# An antibody Fv against the acidic helices of an ABM domain

This site on an ABM domain-containing protein from Hyphomonadaceae poses a mixed chemical problem. Its largely helical surface sets carboxylates, which need polar partners when they lose water, beside alanines and prolines, which offer only small nonpolar patches. The binder, an antibody Fv, must accommodate both.

Target sequence: MHHQRLFQRRGGTRNVLVTFDVKPEYTDALIEAFLDVTPDSRGAPGNIRFDLYQAIEAPNTLVLFERWENVAAHEAHLAQDYNAPVSAVMADALEEPLSPATRILAVDASE

Starting Fv: VH: QVQLVQSGAEVKKPGSSVKVSCKASGYTFTVYFIHWVRQAPGQGLEWMGWISANDGTTQYNEKFKGRVTITADKSTSTAYMELSSLRSEDTAVYYCARKRSGAWYWGQGTTVTVSS VL: DIQMTQSPSSLSASVGDRVTITCKASQNIGKMLAWYQQKPGKAPKSLISSANRLQSGVPSRFSGSGSGTDFTLTISSLQPEDFATYFCQQRYSTPKTFGQGTKVEIK

Predicted structure:
């Protein structure tokens, strides 16, 4: 894995991609809930990025991209009560149970 | 527009309980927390706890040692804070508040006076 | 519990003055800090969230800065309606503690 060793990652950062298959009647509510949580998540210690995306060709598919300085920062964020608006909507919002988040390596991230 | 309207002022004797209501309007349902904060005369603000109106989950400031109980009624969009075993130092203005878009929106406050 | 320490506890100022209030957290809270204004007999009013995010309807003479443990509220040109008590609050962990307040009085 010669190339991976040279540019493998930026220190011990935690990078996560989460995909949501949202029931059509909940998509707007879930977006609104995430928009309420975004300022808190971006202000939390160790947050580098917290961005929500909506798939153009599948508007009920949402993708959350997160970058945290380390695992501890990400885990502290997950434990915070400010996530409650998202959790409240999420309880009924998904077509399928939420898949585990995909951990990803930052090969060359601009931030 | 978010509005939080609290119940009226109360005068209580030591050892009794008080239950303050906070009726929410101007939002669609129980997506957000309701926080309770008090302010004794001449003192700062003190966070008491919160409830998720969605599922009734609560968290309390340990200072109150189980004397505080926070509940919510979805059908009336109303949260309640009950403080038991009242002492004179519990004399304060009690506020409810909720977050929307980063800002806390506060009720008008409820004065609770504890005196013999 | 996270302790929030404000400075000064009070100050006297004239209309048009630049006022600076500081708030220090006992541990790293990122930018999870809010500022409030409170006038006698009234509920607190949100001014700033996330350390520097001005709330809707709040005049632009108010600004916030800081990250980690040290935070500042600035009023660039004090107006008559700004004489009040100002509180900071950390929103990182429960209990959601407040600073002790800074009273801004007319000189």
């Amino acid at each position: 894995m010669h190339h991976q060793r040279l540019f493998q990652r930026r220190g011990g950062t935690r990078n996560v991609l989460v995909t949501f298959d949202v029931k059509p009647e909940y998509t707007d509510a879930l977006i609104e809930a995430f928009l309420d949580v975004t300022p808190d998540s971006r202000g939390a210690p160790g947050n580098i990025r917290f961005d929500l995306y909506q798939a153009i060709e599948a508007p009920n598919t949402l993708v959350l991209f997160e970058r945290w300085e380390n695992v501890a920062a990400h885990e502290a964020h997950l434990a915070q009560d400010y996530n409650a608006p998202v959790s409240a909507v999420m309880a009924d919002a998904l077509e399928e149970p939420l898949s585990p988040a995909t951990r990803i390596l930052a090969v060359d991230a601009s931030e | 527009q978010v509005q939080l309207v609290q119940s009226g002022a109360e005068v209580k004797k030591p050892g009794s309980s008080v239950k303050v209501s906070c009726k929410a309007s101007g939002y669609t349902f129980t997506v957000y927390f309701i926080h309770w904060v008090r302010q004794a005369p001449g003192q700062g603000l003190e966070w008491m706890g919160w409830i998720s109106a969605n599922d009734g989950t609560t968290q309390y400031n340990e200072k109150f040692k189980g004397r505080v109980t926070i509940t919510a009624d979805k059908s009336t969009s109303t949260a309640y804070m009950e403080l038991s075993s009242l002492r004179s130092e519990d004399t304060a203005v009690y506020y409810c508040a909720r977050k929307r878009s980063g800002a806390w929106y506060w009720g008008q406050g409820t004065t609770v006076t504890v005196s013999s | 519990d996270i302790q929030m320490t404000q400075s000064p506890s009070s100050l006297s100022a004239s209309v048009g003055d630049r006022v600076t209030i500081t708030c220090k957290a006992s541990q790293n809270i990122g930018k999870m800090l809010a500022w409030y204004q409170q006038k006698p007999g009234k509920a607190p009013k949100s001014l700033i969230s996330s350390a520097n995010r001005l709330q809707s309807g709040v005049p632009s003479r108010f600004s916030g800065s800081g990250s980690g443990t040290d935070f500042t509220l600035t009023i660039s040109s004090l107006q008559p309606e700004d004489f009040a008590t100002y509180f900071c609050q950390q929103r990182y962990s429960t209990p959601k503690t407040f600073g002790q307040g800074t009273k801004v009085e007319i000189k």

None of these binders has been made or assayed; all structures and binding effects are predictions. Numbering is sequential along each chain, not by an antibody scheme. Binder residues are marked VH or VL, and unmarked residues belong to the target. Each candidate modifies the current lead, initially the starting Fv.

## VH R to T at position 100, VL G to W at position 30

Predicted affinity falls sharply with these two changes, and no reliable binding pose emerges. In the current lead, VH R100 in CDR-H3 grazes E32 and D36, while VL G30 in CDR-L1 lies lightly against G43, A44 and P45. An indole may not fit where glycine sits, but the two effects are not separated.

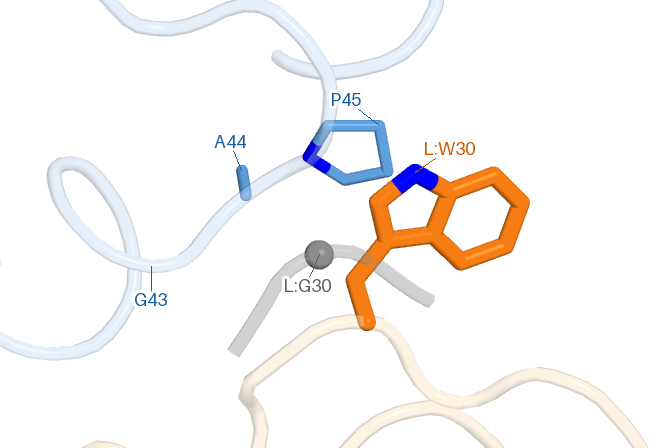
VL G to W at position 30, with the old residue gray, the new orange, and target G43, A44 and P45 blue. Throughout, dashed lines are the polar contacts of just the one model drawn; some don't hold up in repeat predictions, and the text doesn't count them.

## VH K to Q at position 99, VL S to A at position 93

This pair is expected to help, and both changes enter the current lead. VH K99 forms salt bridges with D36 and D40 and a hydrogen bond to the D36 backbone; glutamine offers a hydrogen bond to D40 instead. VL S93 brushes Q80, whereas alanine makes no lasting contact. A neutral amide may cost less to desolvate than lysine, although neither change can be credited alone.

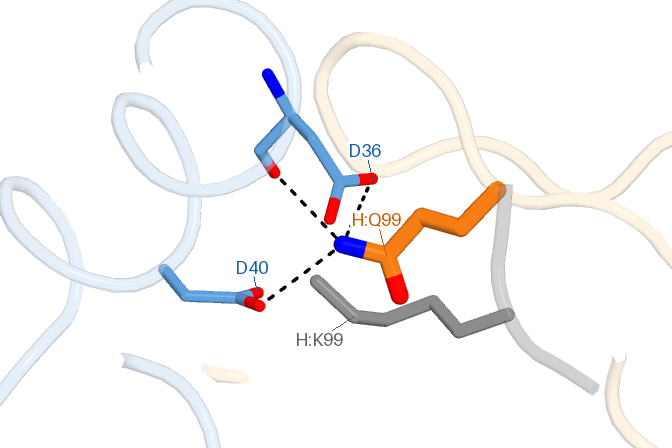
VH K to Q at position 99, beside target D36 and D40.

## VL M to F at position 32

With phenylalanine here, the Fv is far less likely to bind, by the model. VL M32 nestles against D40, G43, A44 and Y82, but the candidate cannot be placed with confidence. Flexible methionine probably follows a contour that a rigid ring cannot, and it stays.

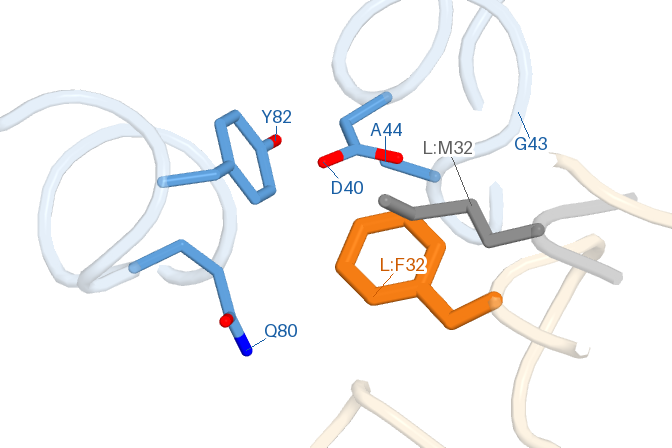
VL M to F at position 32, among target D40, G43, A44, Q80 and Y82.

## VH S to W at position 52, VL N to Y at position 28

Together these aromatics are predicted to destabilize the complex severely. VH S52 in CDR-H2 just reaches A88, and VL N28 rests on P45. The candidate has no dependable pose, so crowding at either position is only a possible explanation. Both changes are dropped.

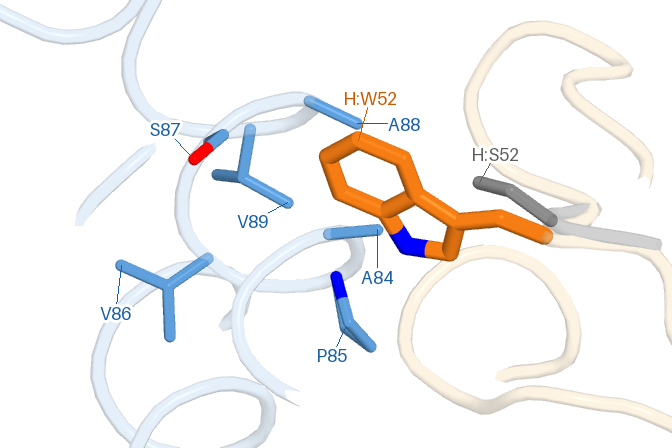
VH S to W at position 52, laid onto the earlier design's pose beside target A84 through V89.

## VL Y to W at position 92

Predicted affinity increases greatly, making this candidate the current lead. In CDR-L3, VL Y92 lies against P45 and Q80. Tryptophan keeps those contacts, extends to A44 and A76, and hydrogen-bonds to Q80 through its backbone. The broader ring appears to gather small nonpolar patches from a target loop and helix into one packing surface.

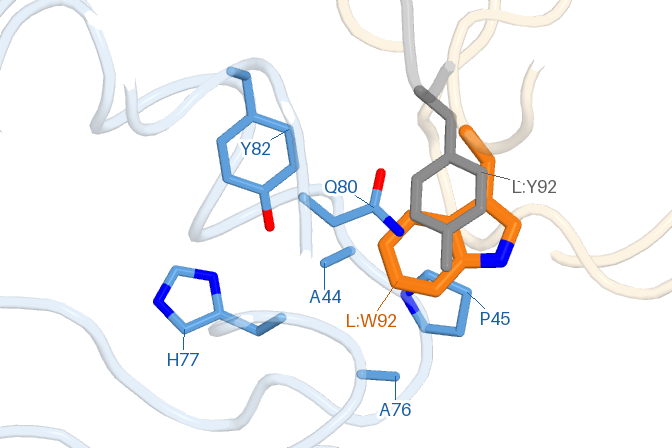
VL Y to W at position 92, with target A44, P45, A76, H77, Q80 and Y82.

## VL R to L at position 53

Leucine leaves predicted affinity about the same and is not adopted. VL R53 in CDR-L2 leans on P39, which leucine only skims. Neither the charge nor the closer packing seems to contribute much.

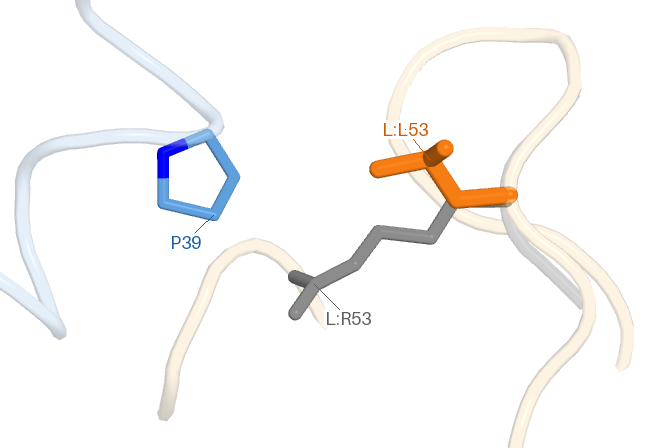
VL R to L at position 53, near target P39.

## VH R to N at position 100

This change is expected neither to help nor to hurt, so arginine stays. Its faint contacts with E32 and D36 shrink to a faint one with D36. Nearby, VH Q99 switches its hydrogen bond from D40 to D81, VH S101 rearranges its bond to D36, and VH V31 replaces VH N54 against A88. These exchanges apparently balance.

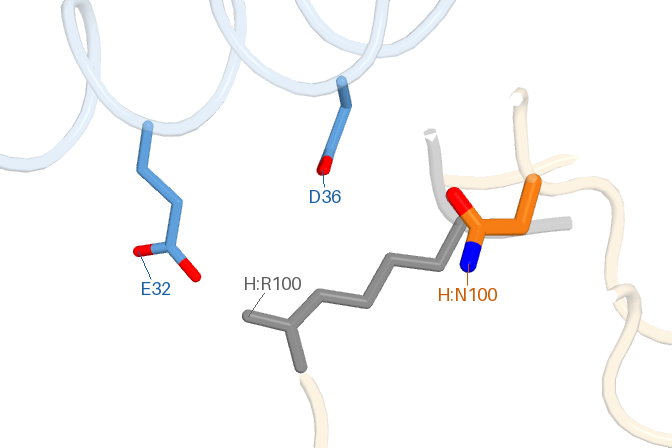
VH R to N at position 100, with target E32 and D36.

## VH S to G at position 101

By the model, this candidate is about as likely to bind as the current lead, which stands. VH S101 hydrogen-bonds to D36 through its backbone. Glycine preserves that bond and adds one between the two backbones, suggesting that the serine side chain is dispensable.

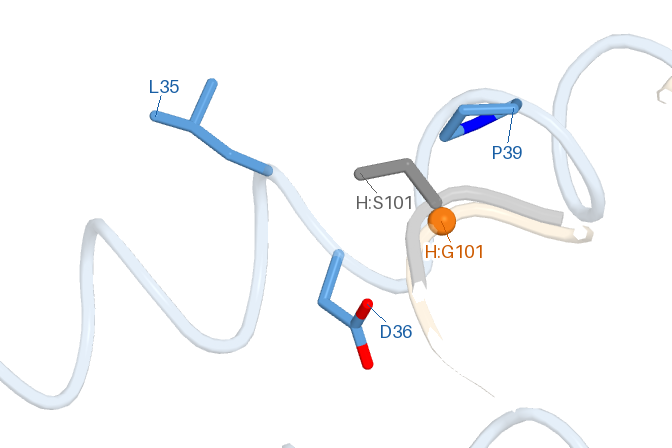
VH S to G at position 101, alongside target L35, D36 and P39.

## VL R to G at position 91

Predicted affinity decreases, and the change is set aside. VL R91 forms a salt bridge with D40, whereas glycine merely grazes Q80. The hydrogen bonds from VH W50 to D81 and from VH S101 to D36 also disappear. VH R100 gains a salt bridge with D36, but this seems insufficient compensation.

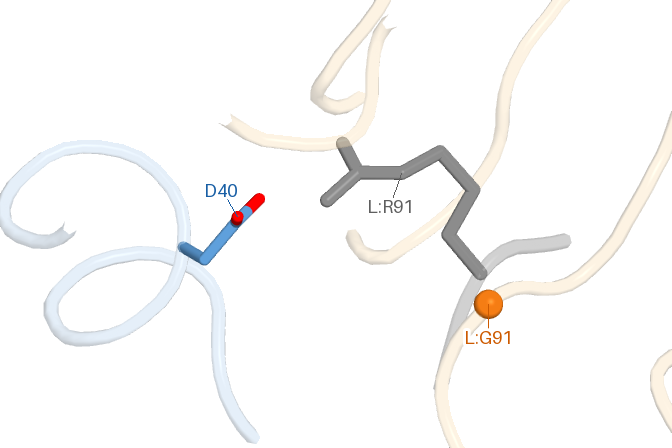
VL R to G at position 91, beside target D40.

## VH Y to H at position 32, VL G to E at position 30

The combination is expected to hurt badly and is rejected. VH Y32 in CDR-H1 hydrogen-bonds to D36 and packs against both D36 and P85, while VL G30 skirts G43 through P45. Histidine may fall short of tyrosine's reach, and glutamate adds bulk and negative charge near an acidic site. Without a trustworthy pose, either explanation remains conjecture.

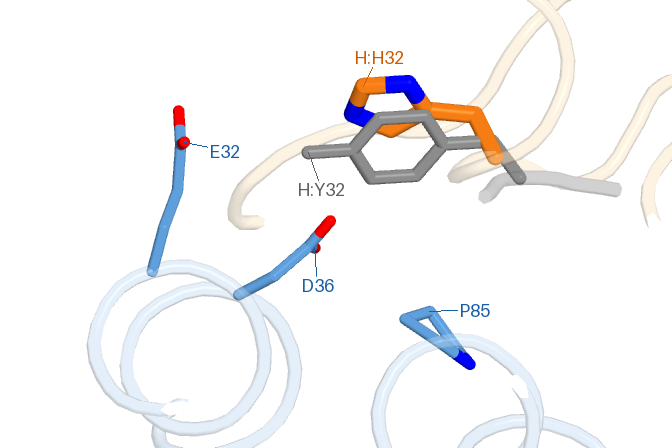
VH Y to H at position 32, laid onto the earlier design's pose with target E32, D36 and P85.

## VH G to D at position 102

The predicted stability of the complex hardly moves, and glycine is retained. VH G102 has only glancing contact with D36 and D40, and aspartate makes no persistent contact, which may explain why its charge is tolerated. Elsewhere, VH W50 releases D81 and VH N54 leaves A88, while VH Q99 gains a hydrogen bond to D81 and VH S101 one to the D36 backbone.

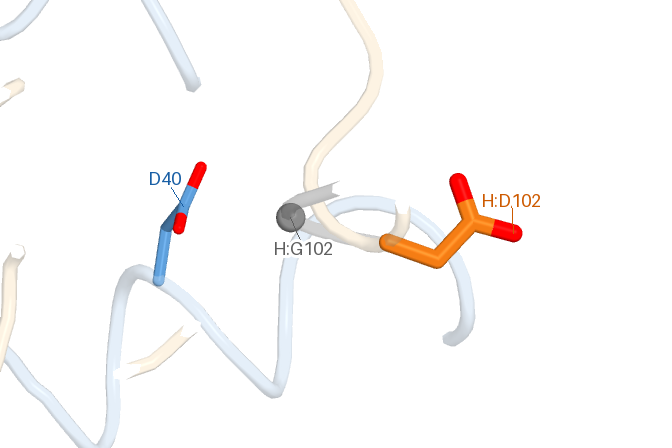
VH G to D at position 102, near target D40.

## VH S to Y at position 101, VL R to Y at position 91

The two tyrosines bring a large decrease in predicted affinity, and neither is kept. VH Y101 packs against D36 in place of serine's backbone hydrogen bond. VL Y91 touches and hydrogen-bonds to D40, but the salt bridge is gone, as is the bond from VH Q99 to D40. Although VH R100 now pairs with D36, covering carboxylates with rings while removing polar partners is plausibly costly.

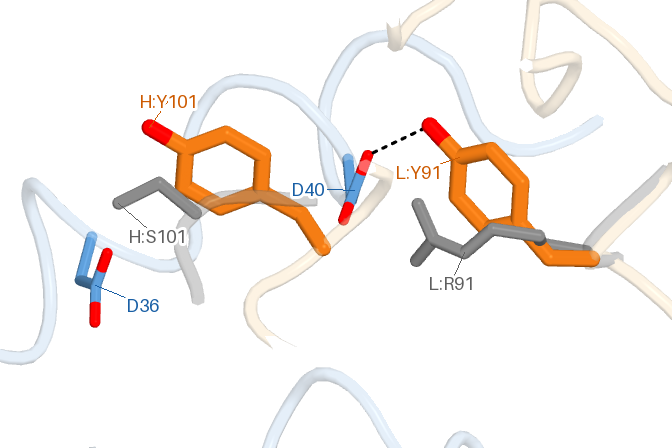
VH S to Y at position 101 and VL R to Y at position 91, with the old binder laid onto the new pose beside target D36 and D40.

## VL N to K at position 28

Lysine makes no appreciable difference to predicted binding and is not carried forward. In the current lead, VL N28 only brushes P45, and lysine does the same. The added charge finds no acidic partner, which may be why it brings no benefit.

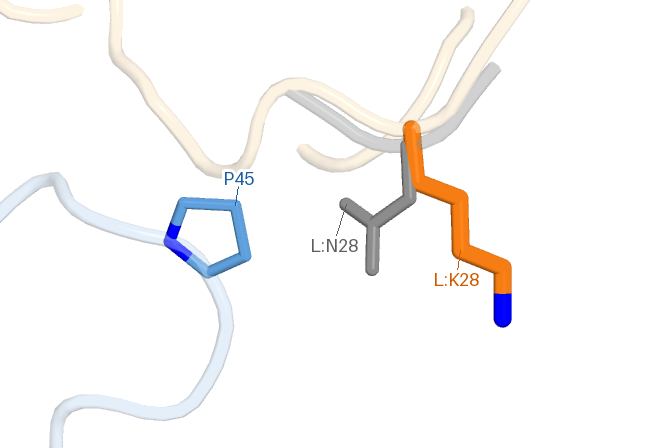
VL N to K at position 28, next to target P45.

## VH G to R at position 102, VL N to F at position 28

These changes are predicted to destabilize the complex, so the current lead stands. Both replace marginal contacts with definite ones: VH R102 forms a salt bridge with E32, and VL F28 settles on P45. VH R100 also pairs with D36. However, VH W50 loses its hydrogen bond to D81, VH N54 leaves A88, and VH Q99 shifts from D40 to D81. The new contacts may come at the expense of better ones.

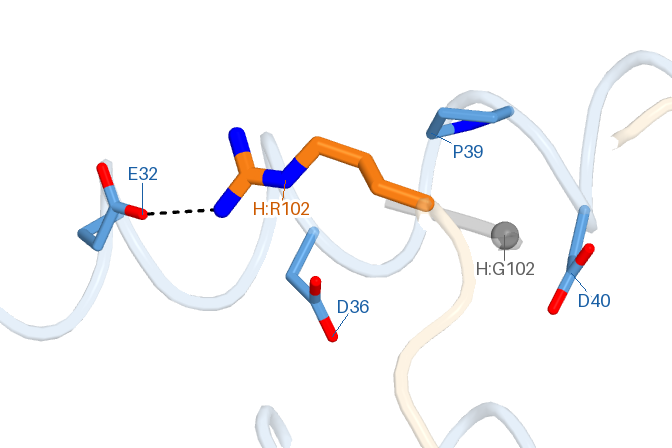
VH G to R at position 102, with target E32, D36, P39 and D40.

## VH F to L at position 33, VH T to S at position 57

This candidate is more likely to bind, by the model, and becomes the current lead. VH L33 packs against D81 and A84, as phenylalanine does, and neither residue at VH position 57 holds a steady target contact. VH V31 gains packing against V89, hinting that CDR-H1 settles differently, but the contacts do not reveal which change is responsible.

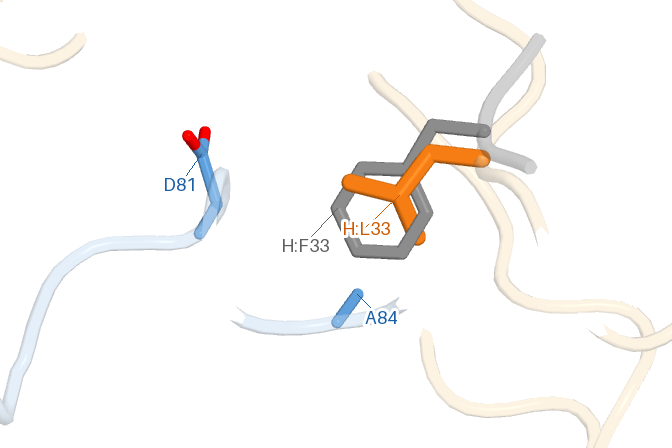
VH F to L at position 33, against target D81 and A84.

## The resulting Fv

The best design overall is: VH: QVQLVQSGAEVKKPGSSVKVSCKASGYTFTVYLIHWVRQAPGQGLEWMGWISANDGSTQYNEKFKGRVTITADKSTSTAYMELSSLRSEDTAVYYCARQRSGAWYWGQGTTVTVSS VL: DIQMTQSPSSLSASVGDRVTITCKASQNIGKMLAWYQQKPGKAPKSLISSANRLQSGVPSRFSGSGSGTDFTLTISSLQPEDFATYFCQQRWATPKTFGQGTKVEIK

In VH it carries F to L at position 33, T to S at position 57 and K to Q at position 99. In VL it carries Y to W at position 92 and S to A at position 93. Its predicted affinity is far higher than that of the starting Fv, and its interface is modelled with confidence.

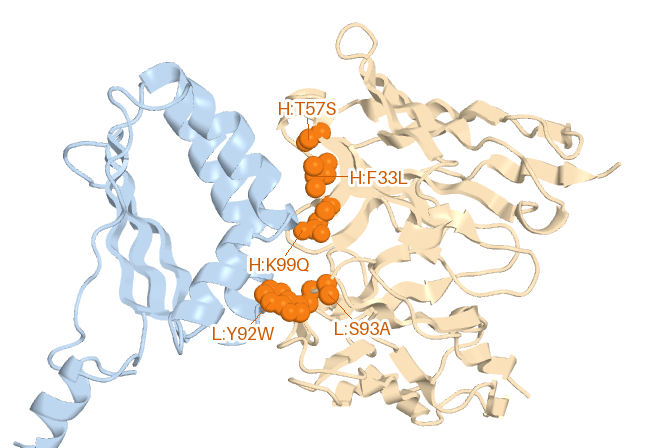
The whole final complex, with the target pale blue, the binder pale orange, and side chains that differ from the start as orange spheres.

## What this target wants from a binder

The predictions favor closely fitted packing around the target's G43 to P45 stretch. Single changes support a broad tryptophan at VL 92 and flexible methionine rather than phenylalanine at VL 32, with the VL K31 backbone bonding to G43 alongside. Against D81 through V89, the favored design places VH V31, VH L33 and VH N54, though the leucine is assessed only together with VH S57.

The aspartates appear to need well-placed partners more than added positive charge. D40 takes a cation from VL R91 and an amide from VH Q99, the latter favored jointly with VL A93. D81 takes VL K96 and a hydrogen bond from VH W50, while D36 meets the VH Y32 ring and the VH S101 backbone.

VL 28, VL 53 and VH 100 through 102 each tolerate the single change tried, without predicted gain. The predictions discourage removing the VL R91 salt bridge. With less certainty, because the changes come in pairs, they also discourage replacing VL G30 or VH Y32, placing aromatics at VH 52, VH 101 or VL 28, and putting arginine at VH 102. Added bulk is expected to help where it extends a contact while leaving the surrounding polar bonds intact.